Mutations in a nanobody modelled against a Sphingomonadales lysozyme

The target was a lysozyme from Sphingomonadales: MTDIRKPIFDAVRAAGKSGLFNDSAKITALDALLDDFGIPKSEPAVTDVTLKILLEIAKHEGIVPEAYKDSVGVWTWGIGVTNASGHQVYPRYKDNPQTLPYTLKVAVWLMRQKYLPPVLAAFEDCNLTENELGAALSFQYNTGGIARATWVKQVVAGQLAEARVSILNWNKPPEILGRRKAERDLFFDGKWAGDGKALVYGVAKPSYHPKGAVNTDITAAAREALKP

The starting nanobody, numbered sequentially along its chain: QVQLQESGGGLVQAGGSLRLSCAASERISSFRKVGWFRQAPGREREFLAQISMKSGSTYYAESVKDRTTISRDNAKNTVYLEMNNLNADDTGIYFCAARRPGTGLEGFRWQYWGQGTQVTVSS

Predicted structure:
Amino acid sequence: MTDIRKPIFDAVRAAGKSGLFNDSAKITALDALLDDFGIPKSEPAVTDVTLKILLEIAKHEGIVPEAYKDSVGVWTWGIGVTNASGHQVYPRYKDNPQTLPYTLKVAVWLMRQKYLPPVLAAFEDCNLTENELGAALSFQYNTGGIARATWVKQVVAGQLAEARVSILNWNKPPEILGRRKAERDLFFDGKWAGDGKALVYGVAKPSYHPKGAVNTDITAAAREALKP
Amino acid sequence: QVQLQESGGGLVQAGGSLRLSCAASERISSFRKVGWFRQAPGREREFLAQISMKSGSTYYAESVKDRTTISRDNAKNTVYLEMNNLNADDTGIYFCAARRPGTGLEGFRWQYWGQGTQVTVSS
Repeated sequence: MTDIRKPIFDAVRAAGKSGLFNDSAKITALDALLDDFGIPKSEPAVTDVTLKILLEIAKHEGIVPEAYKDSVGVWTWGIGVTNASGHQVYPRYKDNPQTLPYTLKVAVWLMRQKYLPPVLAAFEDCNLTENELGAALSFQYNTGGIARATWVKQVVAGQLAEARVSILNWNKPPEILGRRKAERDLFFDGKWAGDGKALVYGVAKPSYHPKGAVNTDITAAAREALKP
Repeated sequence: QVQLQESGGGLVQAGGSLRLSCAASERISSFRKVGWFRQAPGREREFLAQISMKSGSTYYAESVKDRTTISRDNAKNTVYLEMNNLNADDTGIYFCAARRPGTGLEGFRWQYWGQGTQVTVSS
């Protein structure tokens, strides 16, 4: 769900005279007109992993339903799950690929347990929309840096133009910049990268490195993973 | 209609301190956040500090955080800005602002503004 009035204000701002909404009377007048039209002001806050959020993160991360070795030799599974995550993946999933719904269900558990609480804390006094929470959670899943990120502090302070630039400072290694730009566009513009598909990897043997990614429609599996 | 009134501005010597007050026409606990901004002549409005009315948590612009304190007194219905070690770059009009709970971009927008109080730092 998106902020219904933002696109309307943006369109009026673009078509109107410079600085139109620097006059609070103009904001009040447009809000009153939109009230009369029955157009709601805002959507409820979103504080948990939704289908769109899960699809977004899976799109950026990819999925490995069989245990593999990461670049430093750590046994890993699903979407970045290790034994240190609090869920035994080795030896349980070695040579033992799991279904996508189950793999995604454990990913949701990890998101809720480990990654979501720091995001909610960083935005404590702010009500996030679905796209804003999705971008912030994707950022936290990748960086772990939500609590110290300048762009987050700028958002909380209402410095949105500055924050839009600052999120791109999180650009190491260089190949992550595409993801960072997608997270910027999702947070500030509501543009989802997720299309219901994600790369699903097999595991090469005897190296146990990921291989053979297939771009797979994961929507049904993701829906099943979110069921209580 | 919400009214915010700043006070405590005026002429201050370089190296000195200021203490500004923001009084509101309704309970400050009805807001989500109260903040302070300033505007030097010919420059855009600059964020300085904010305080959460729910938690009391504070956040400061990096440029001023080492010498600035925002605080509140619910009994006096007032939010304060204290700033030490002033210099000529601190000259400007200081504004109190407030925002109510909201979702998304609406919730980040500062909705209510005072008229501002002039602070002038002389050497």

All structures and effects on binding described here came from computational prediction of the complex, and none was measured.

The first candidate carried E106K in the nanobody's CDR3. The starting design could not be placed reliably on the target, so E106 had no assignable contacts. The mutation was predicted to be neutral. Reversing the charge left the placement just as uncertain, and the starting design remained the template.

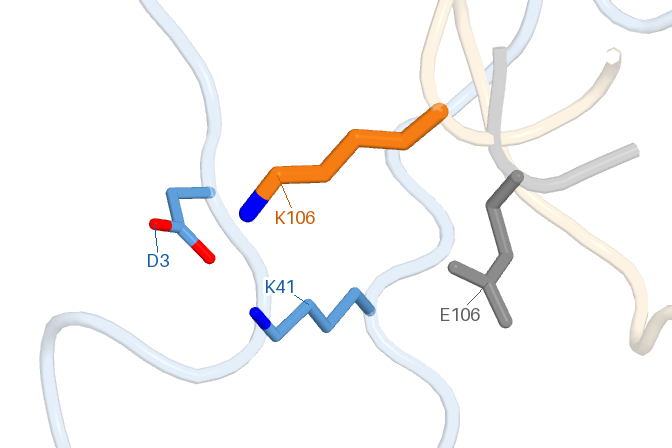
E106K is shown with target D3 and K41, with the old side chain in gray, the new one in orange and target residues in blue. Each close-up shows one of several predicted models, with close polar atoms joined by dashes; the description keeps to bonds found in a majority of the models.

The next candidate combined K33Y in CDR1 with M53L in CDR2, again at positions with no defined partners. It was predicted to bind more tightly and became the template. Y33 lay against target C126 and V156, while L53 made no consistent contact. An aromatic ring on that nonpolar patch may have helped settle the complex, although the two mutations were not tested apart.

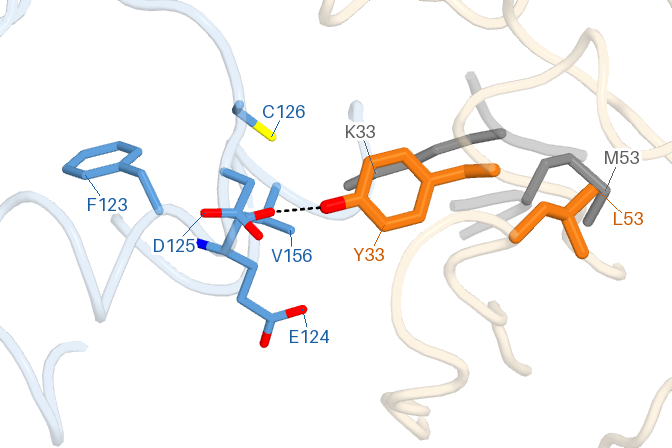
K33Y and M53L are shown with target F123, E124, D125, C126 and V156.

Y33R then replaced the ring resting on target C126 and V156. This candidate was predicted to bind much more tightly and took over as the template. The arginine formed salt bridges with target E124 and D125, neighboring acidic residues in a loop. Pairing a long, positively charged side chain with those carboxylates was apparently worth more than the tyrosine's packing.

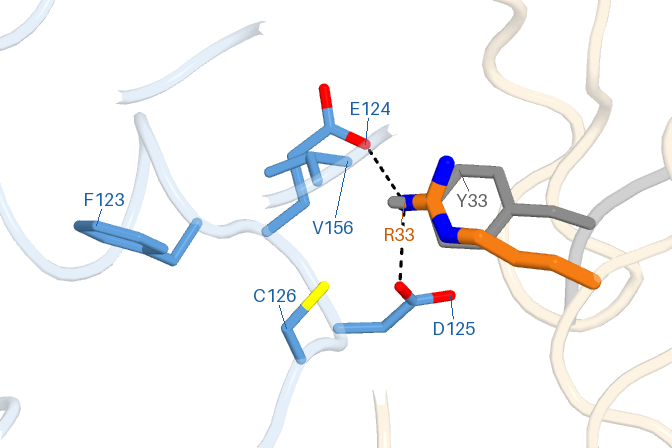
Y33R is shown beside target F123 through C126 and V156.

R100G and F108Y were made together in CDR3. R100 had no persistent partner on the target, whereas F108 sat against target C126, L128, V155 and V156. The pair was predicted to be strongly deleterious and was dropped. G100 also made no lasting contact, and Y108 touched target C126, V155 and L160. A hydrogen bond to the backbone of target A157 passed from nanobody W110 to Q50, and nanobody T103 gained hydrogen bonds to target S42. These shifts did not reveal which mutation was responsible.

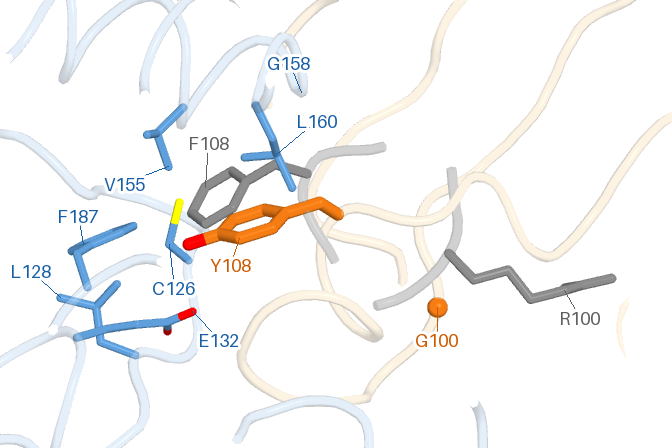
F108Y and R100G are shown with target residues including C126, L128, E132, V155 and L160.

R100G was then made alone, removing the arginine that had no regular target contact. This candidate was predicted to bind much more weakly, and the template kept R100. Glycine did not engage the target either, but nanobody R33 lost its salt bridge to target E124. New hydrogen bonds, from nanobody Y59, the P101 backbone and T103 to target Q159, N127 and S42 respectively, evidently did not compensate. The effect was probably indirect, with glycine loosening or reshaping CDR3, and it could by itself account for the previous result.

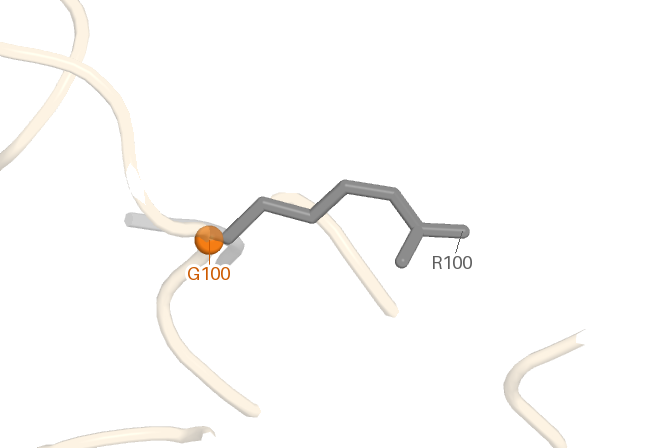
R100G is shown, with no target residue near enough to be drawn.

Another candidate paired R32L in CDR1 with L105N in CDR3. R32 had leaned on target D125 and hydrogen-bonded to its backbone. L105 had nestled against target L160, F187 and F188, with its own backbone bonded to target E132. The combination was predicted to be very damaging and was not kept. L32 still touched target D125 but lacked the hydrogen bond, and N105 only grazed target E132 and L160. The backbone of nanobody G102 lost a bond to target N127, and nanobody F108 traded target L128 for L160. A polar amide seems a poor match for the hydrophobic patch that held L105, but the loss of R32 may also have mattered.

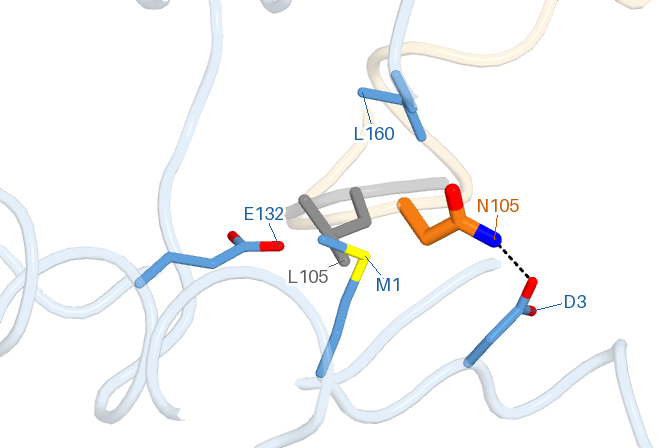
L105N is shown with target M1, D3, E132 and L160, with the old binder superimposed on the new pose.

R99L changed a CDR3 arginine that hydrogen-bonded to the backbone of target V156. Much weaker binding was predicted, so the template stood. The candidate had no dependable orientation from which to read contacts. A leucine side chain cannot donate a hydrogen bond, which suggests that the arginine's link to the target backbone helped anchor the loop.

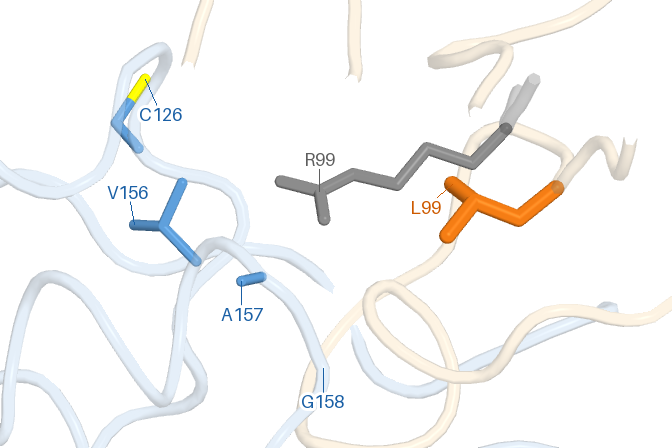
R99L is shown with target C126, V156, A157 and G158.

Further along CDR3, T103P replaced a threonine lying against target N127 and T129. The mutation was predicted to be strongly deleterious and was discarded. The modelled complex became too uncertain for contacts to explain the result. Proline restricts the backbone and removes its amide hydrogen, so it may have disturbed the shape of this part of the loop.

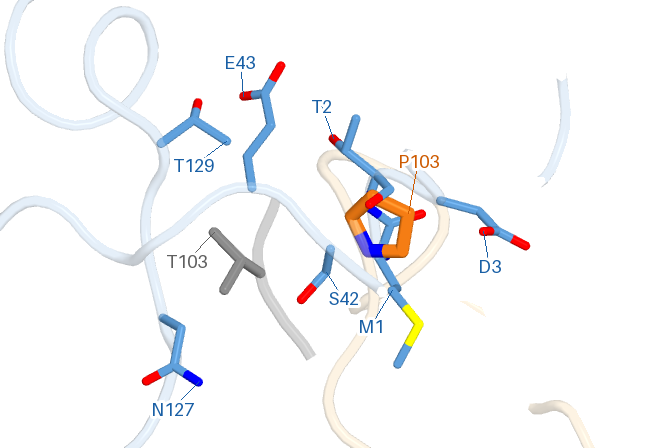
T103P is shown on the earlier design's pose, with target residues including S42, E43, N127 and T129.

The following candidate carried E106K, F108Y and W110M, all in CDR3. In the template, E106 touched target T2, F108 rested on target C126, L128, V155 and V156, and W110 hydrogen-bonded to the backbone of target A157. Together the mutations were predicted to be highly advantageous, and this candidate became the template.

Neither K106 nor M110 held a regular contact. Y108 packed against target C126, E132 and V155, and hydrogen-bonded to target E132 and the N127 backbone. Nanobody Y59 gained packing and a hydrogen bond with target Q154, and nanobody R99 reached the backbone of target D125. Bonds from nanobody S52 to target D125 and from the G102 backbone to the target N127 side chain were lost. The tyrosine offers an attractive explanation, since its hydroxyl can satisfy polar groups beside the nonpolar patch. Still, F108Y was never tested alone, and E106K had been tested alone only in the poorly placed starting design, so the gain belongs to the set.

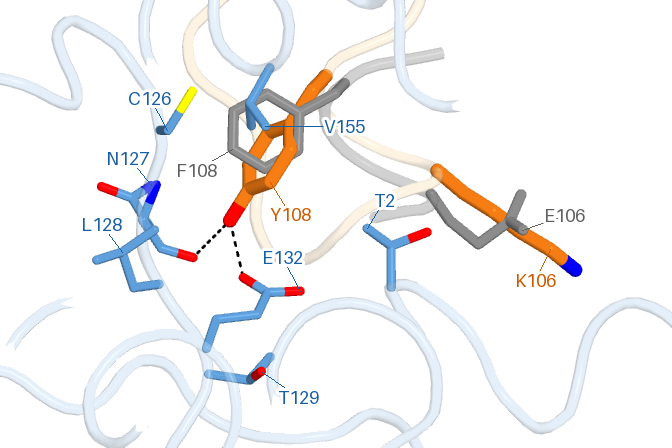
F108Y and E106K are shown with target T2, C126 through T129, E132 and V155.

Y59T in CDR2 was next combined with T103P. Y59 had covered target K153, Q154 and A157 and hydrogen-bonded to Q154, while T103 now touched target A45 and N127. This candidate was predicted to bind much more weakly and was set aside. No reliable binding mode emerged. Threonine probably could not span the helical surface that the tyrosine covered, but the proline had been predicted to be damaging in the earlier template and might have been enough here too.

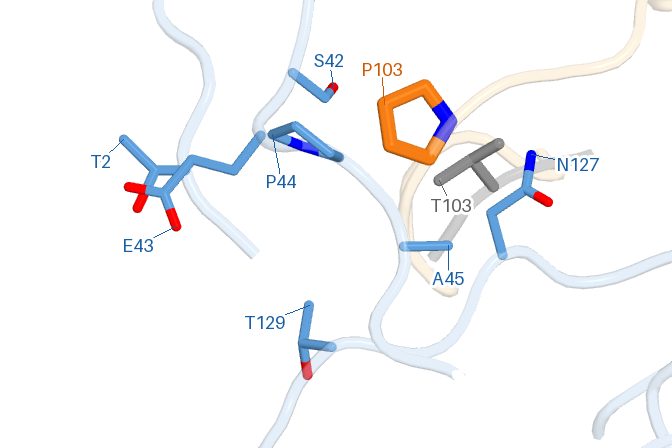
T103P is shown with target T2, S42 through A45, N127 and T129.

Y59R, T103Q and G104R altered the same tyrosine on the target helix and the same threonine beside target A45 and N127, along with a glycine joined to N127 by a backbone-to-backbone hydrogen bond. The set was predicted to be very damaging, leaving the template unchanged. The nanobody's position was no longer well defined. A bulky residue at 104 may have prevented the two backbones from approaching, although any of the mutations could have contributed.

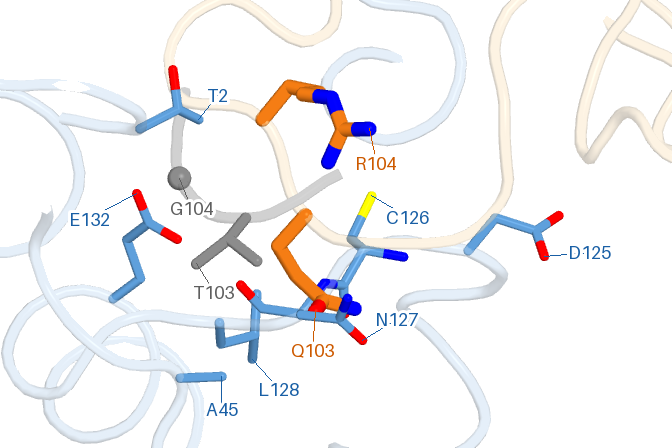
T103Q and G104R are shown on the earlier design's pose, with target residues including A45, D125, N127 and E132.

S52R and K106T replaced a CDR2 serine that hydrogen-bonded to target E124 and a CDR3 lysine with no stable partner. The prediction was for much weaker binding, and neither mutation was retained. New contacts could not be assigned with confidence. Arginine might seem suited to a nearby glutamate, but it may have been too large for a site where nanobody R33 already engaged that residue. A contribution from K106T could not be excluded.

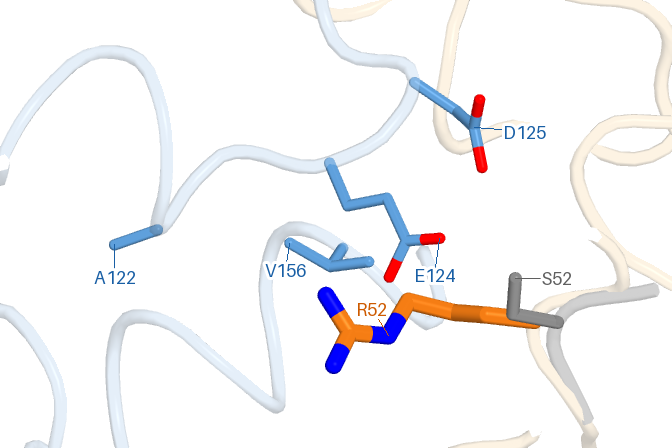
S52R is shown on the earlier design's pose, with target A122, E124, D125 and V156.

R99W exchanged the arginine that, in this template, lay against target D125 and hydrogen-bonded to the backbones of target D125 and V156. It was predicted to be strongly deleterious and was not carried forward. The candidate found no convincing position on the target. Although tryptophan is large and can donate a hydrogen bond, its rigid, uncharged ring probably could not bridge those backbone groups.

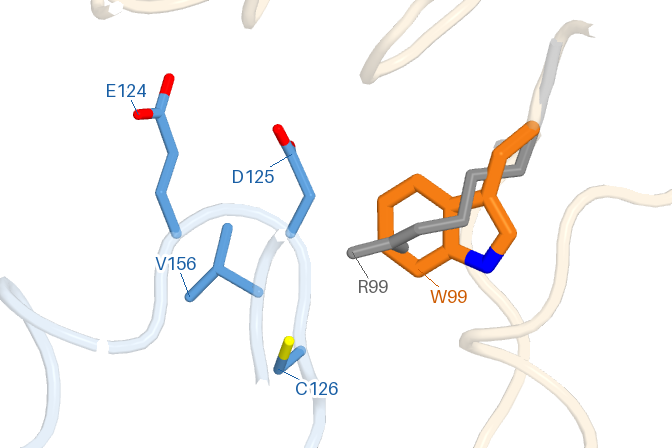
R99W is shown on the earlier design's pose, with target E124, D125, C126 and V156.

R99N put a short amide in place of the same arginine spanning target D125 and V156. This candidate was also predicted to bind much more weakly, and R99 stayed. Its placement was again unreliable. Since aliphatic, aromatic and small polar replacements all fared badly, the position seemed to need arginine's combination of reach, charge and hydrogen-bond donors.

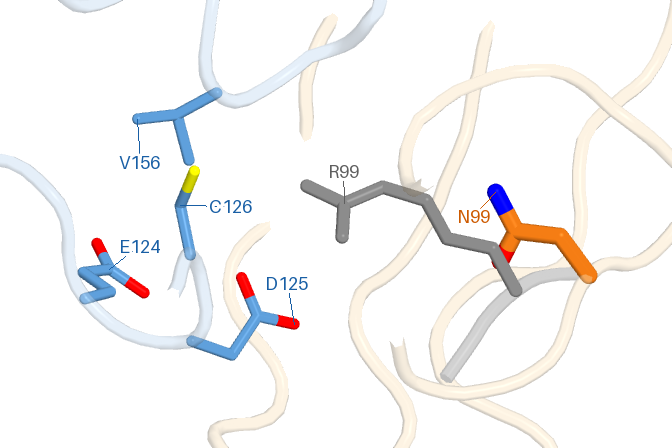
R99N is shown with target E124, D125, C126 and V156.

The best design was the template established by E106K, F108Y and W110M, which also carried K33R (by way of tyrosine) and M53L. It had a confidently modelled interface and was predicted to bind much more tightly than the starting nanobody.

Its sequence was: QVQLQESGGGLVQAGGSLRLSCAASERISSFRRVGWFRQAPGREREFLAQISLKSGSTYYAESVKDRTTISRDNAKNTVYLEMNNLNADDTGIYFCAARRPGTGLKGYRMQYWGQGTQVTVSS

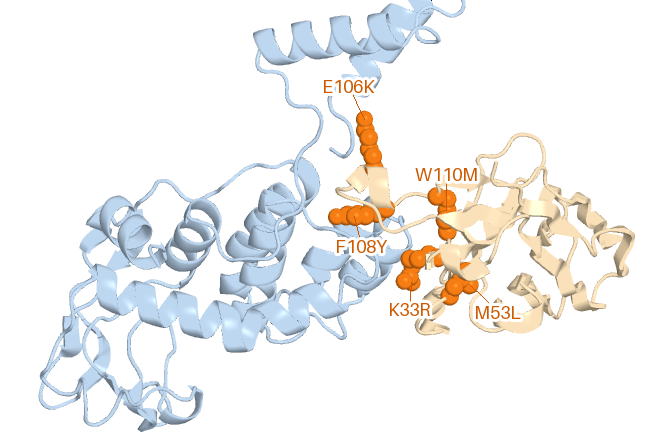
The whole final complex is shown with the target in pale blue, the nanobody in pale orange and the side chains that differ from the start as orange spheres.

Taken together, the predictions favored a binder that gripped the target's E124 to N127 loop and the helical surfaces beside it. The acidic residues suited arginines, with nanobody R33 pairing with target E124 and D125, and nanobody R32 with D125. Small hydroxyl side chains at nanobody positions 52, 55 and 57 also bonded to target E124. In CDR3, R99 linked the backbones of target D125 and V156, while G102 and G104, flanking T103, bonded to the target loop backbone to backbone. Nanobody L105 supplied a hydrophobic side chain for target L160, F187 and F188. Tyrosines suited the mixed polar and nonpolar sites, with nanobody Y108 at target C126, E132 and V155, and nanobody Y59 at target K153, Q154 and A157.

The predictions argued most directly against replacing nanobody R99, putting proline at 103, or putting glycine at 100, even though that position made no lasting target contact. With less certainty, because the mutations came in groups, they also disfavored bulky residues at 52 and 104, a polar residue at 105, and giving up R32 or Y59.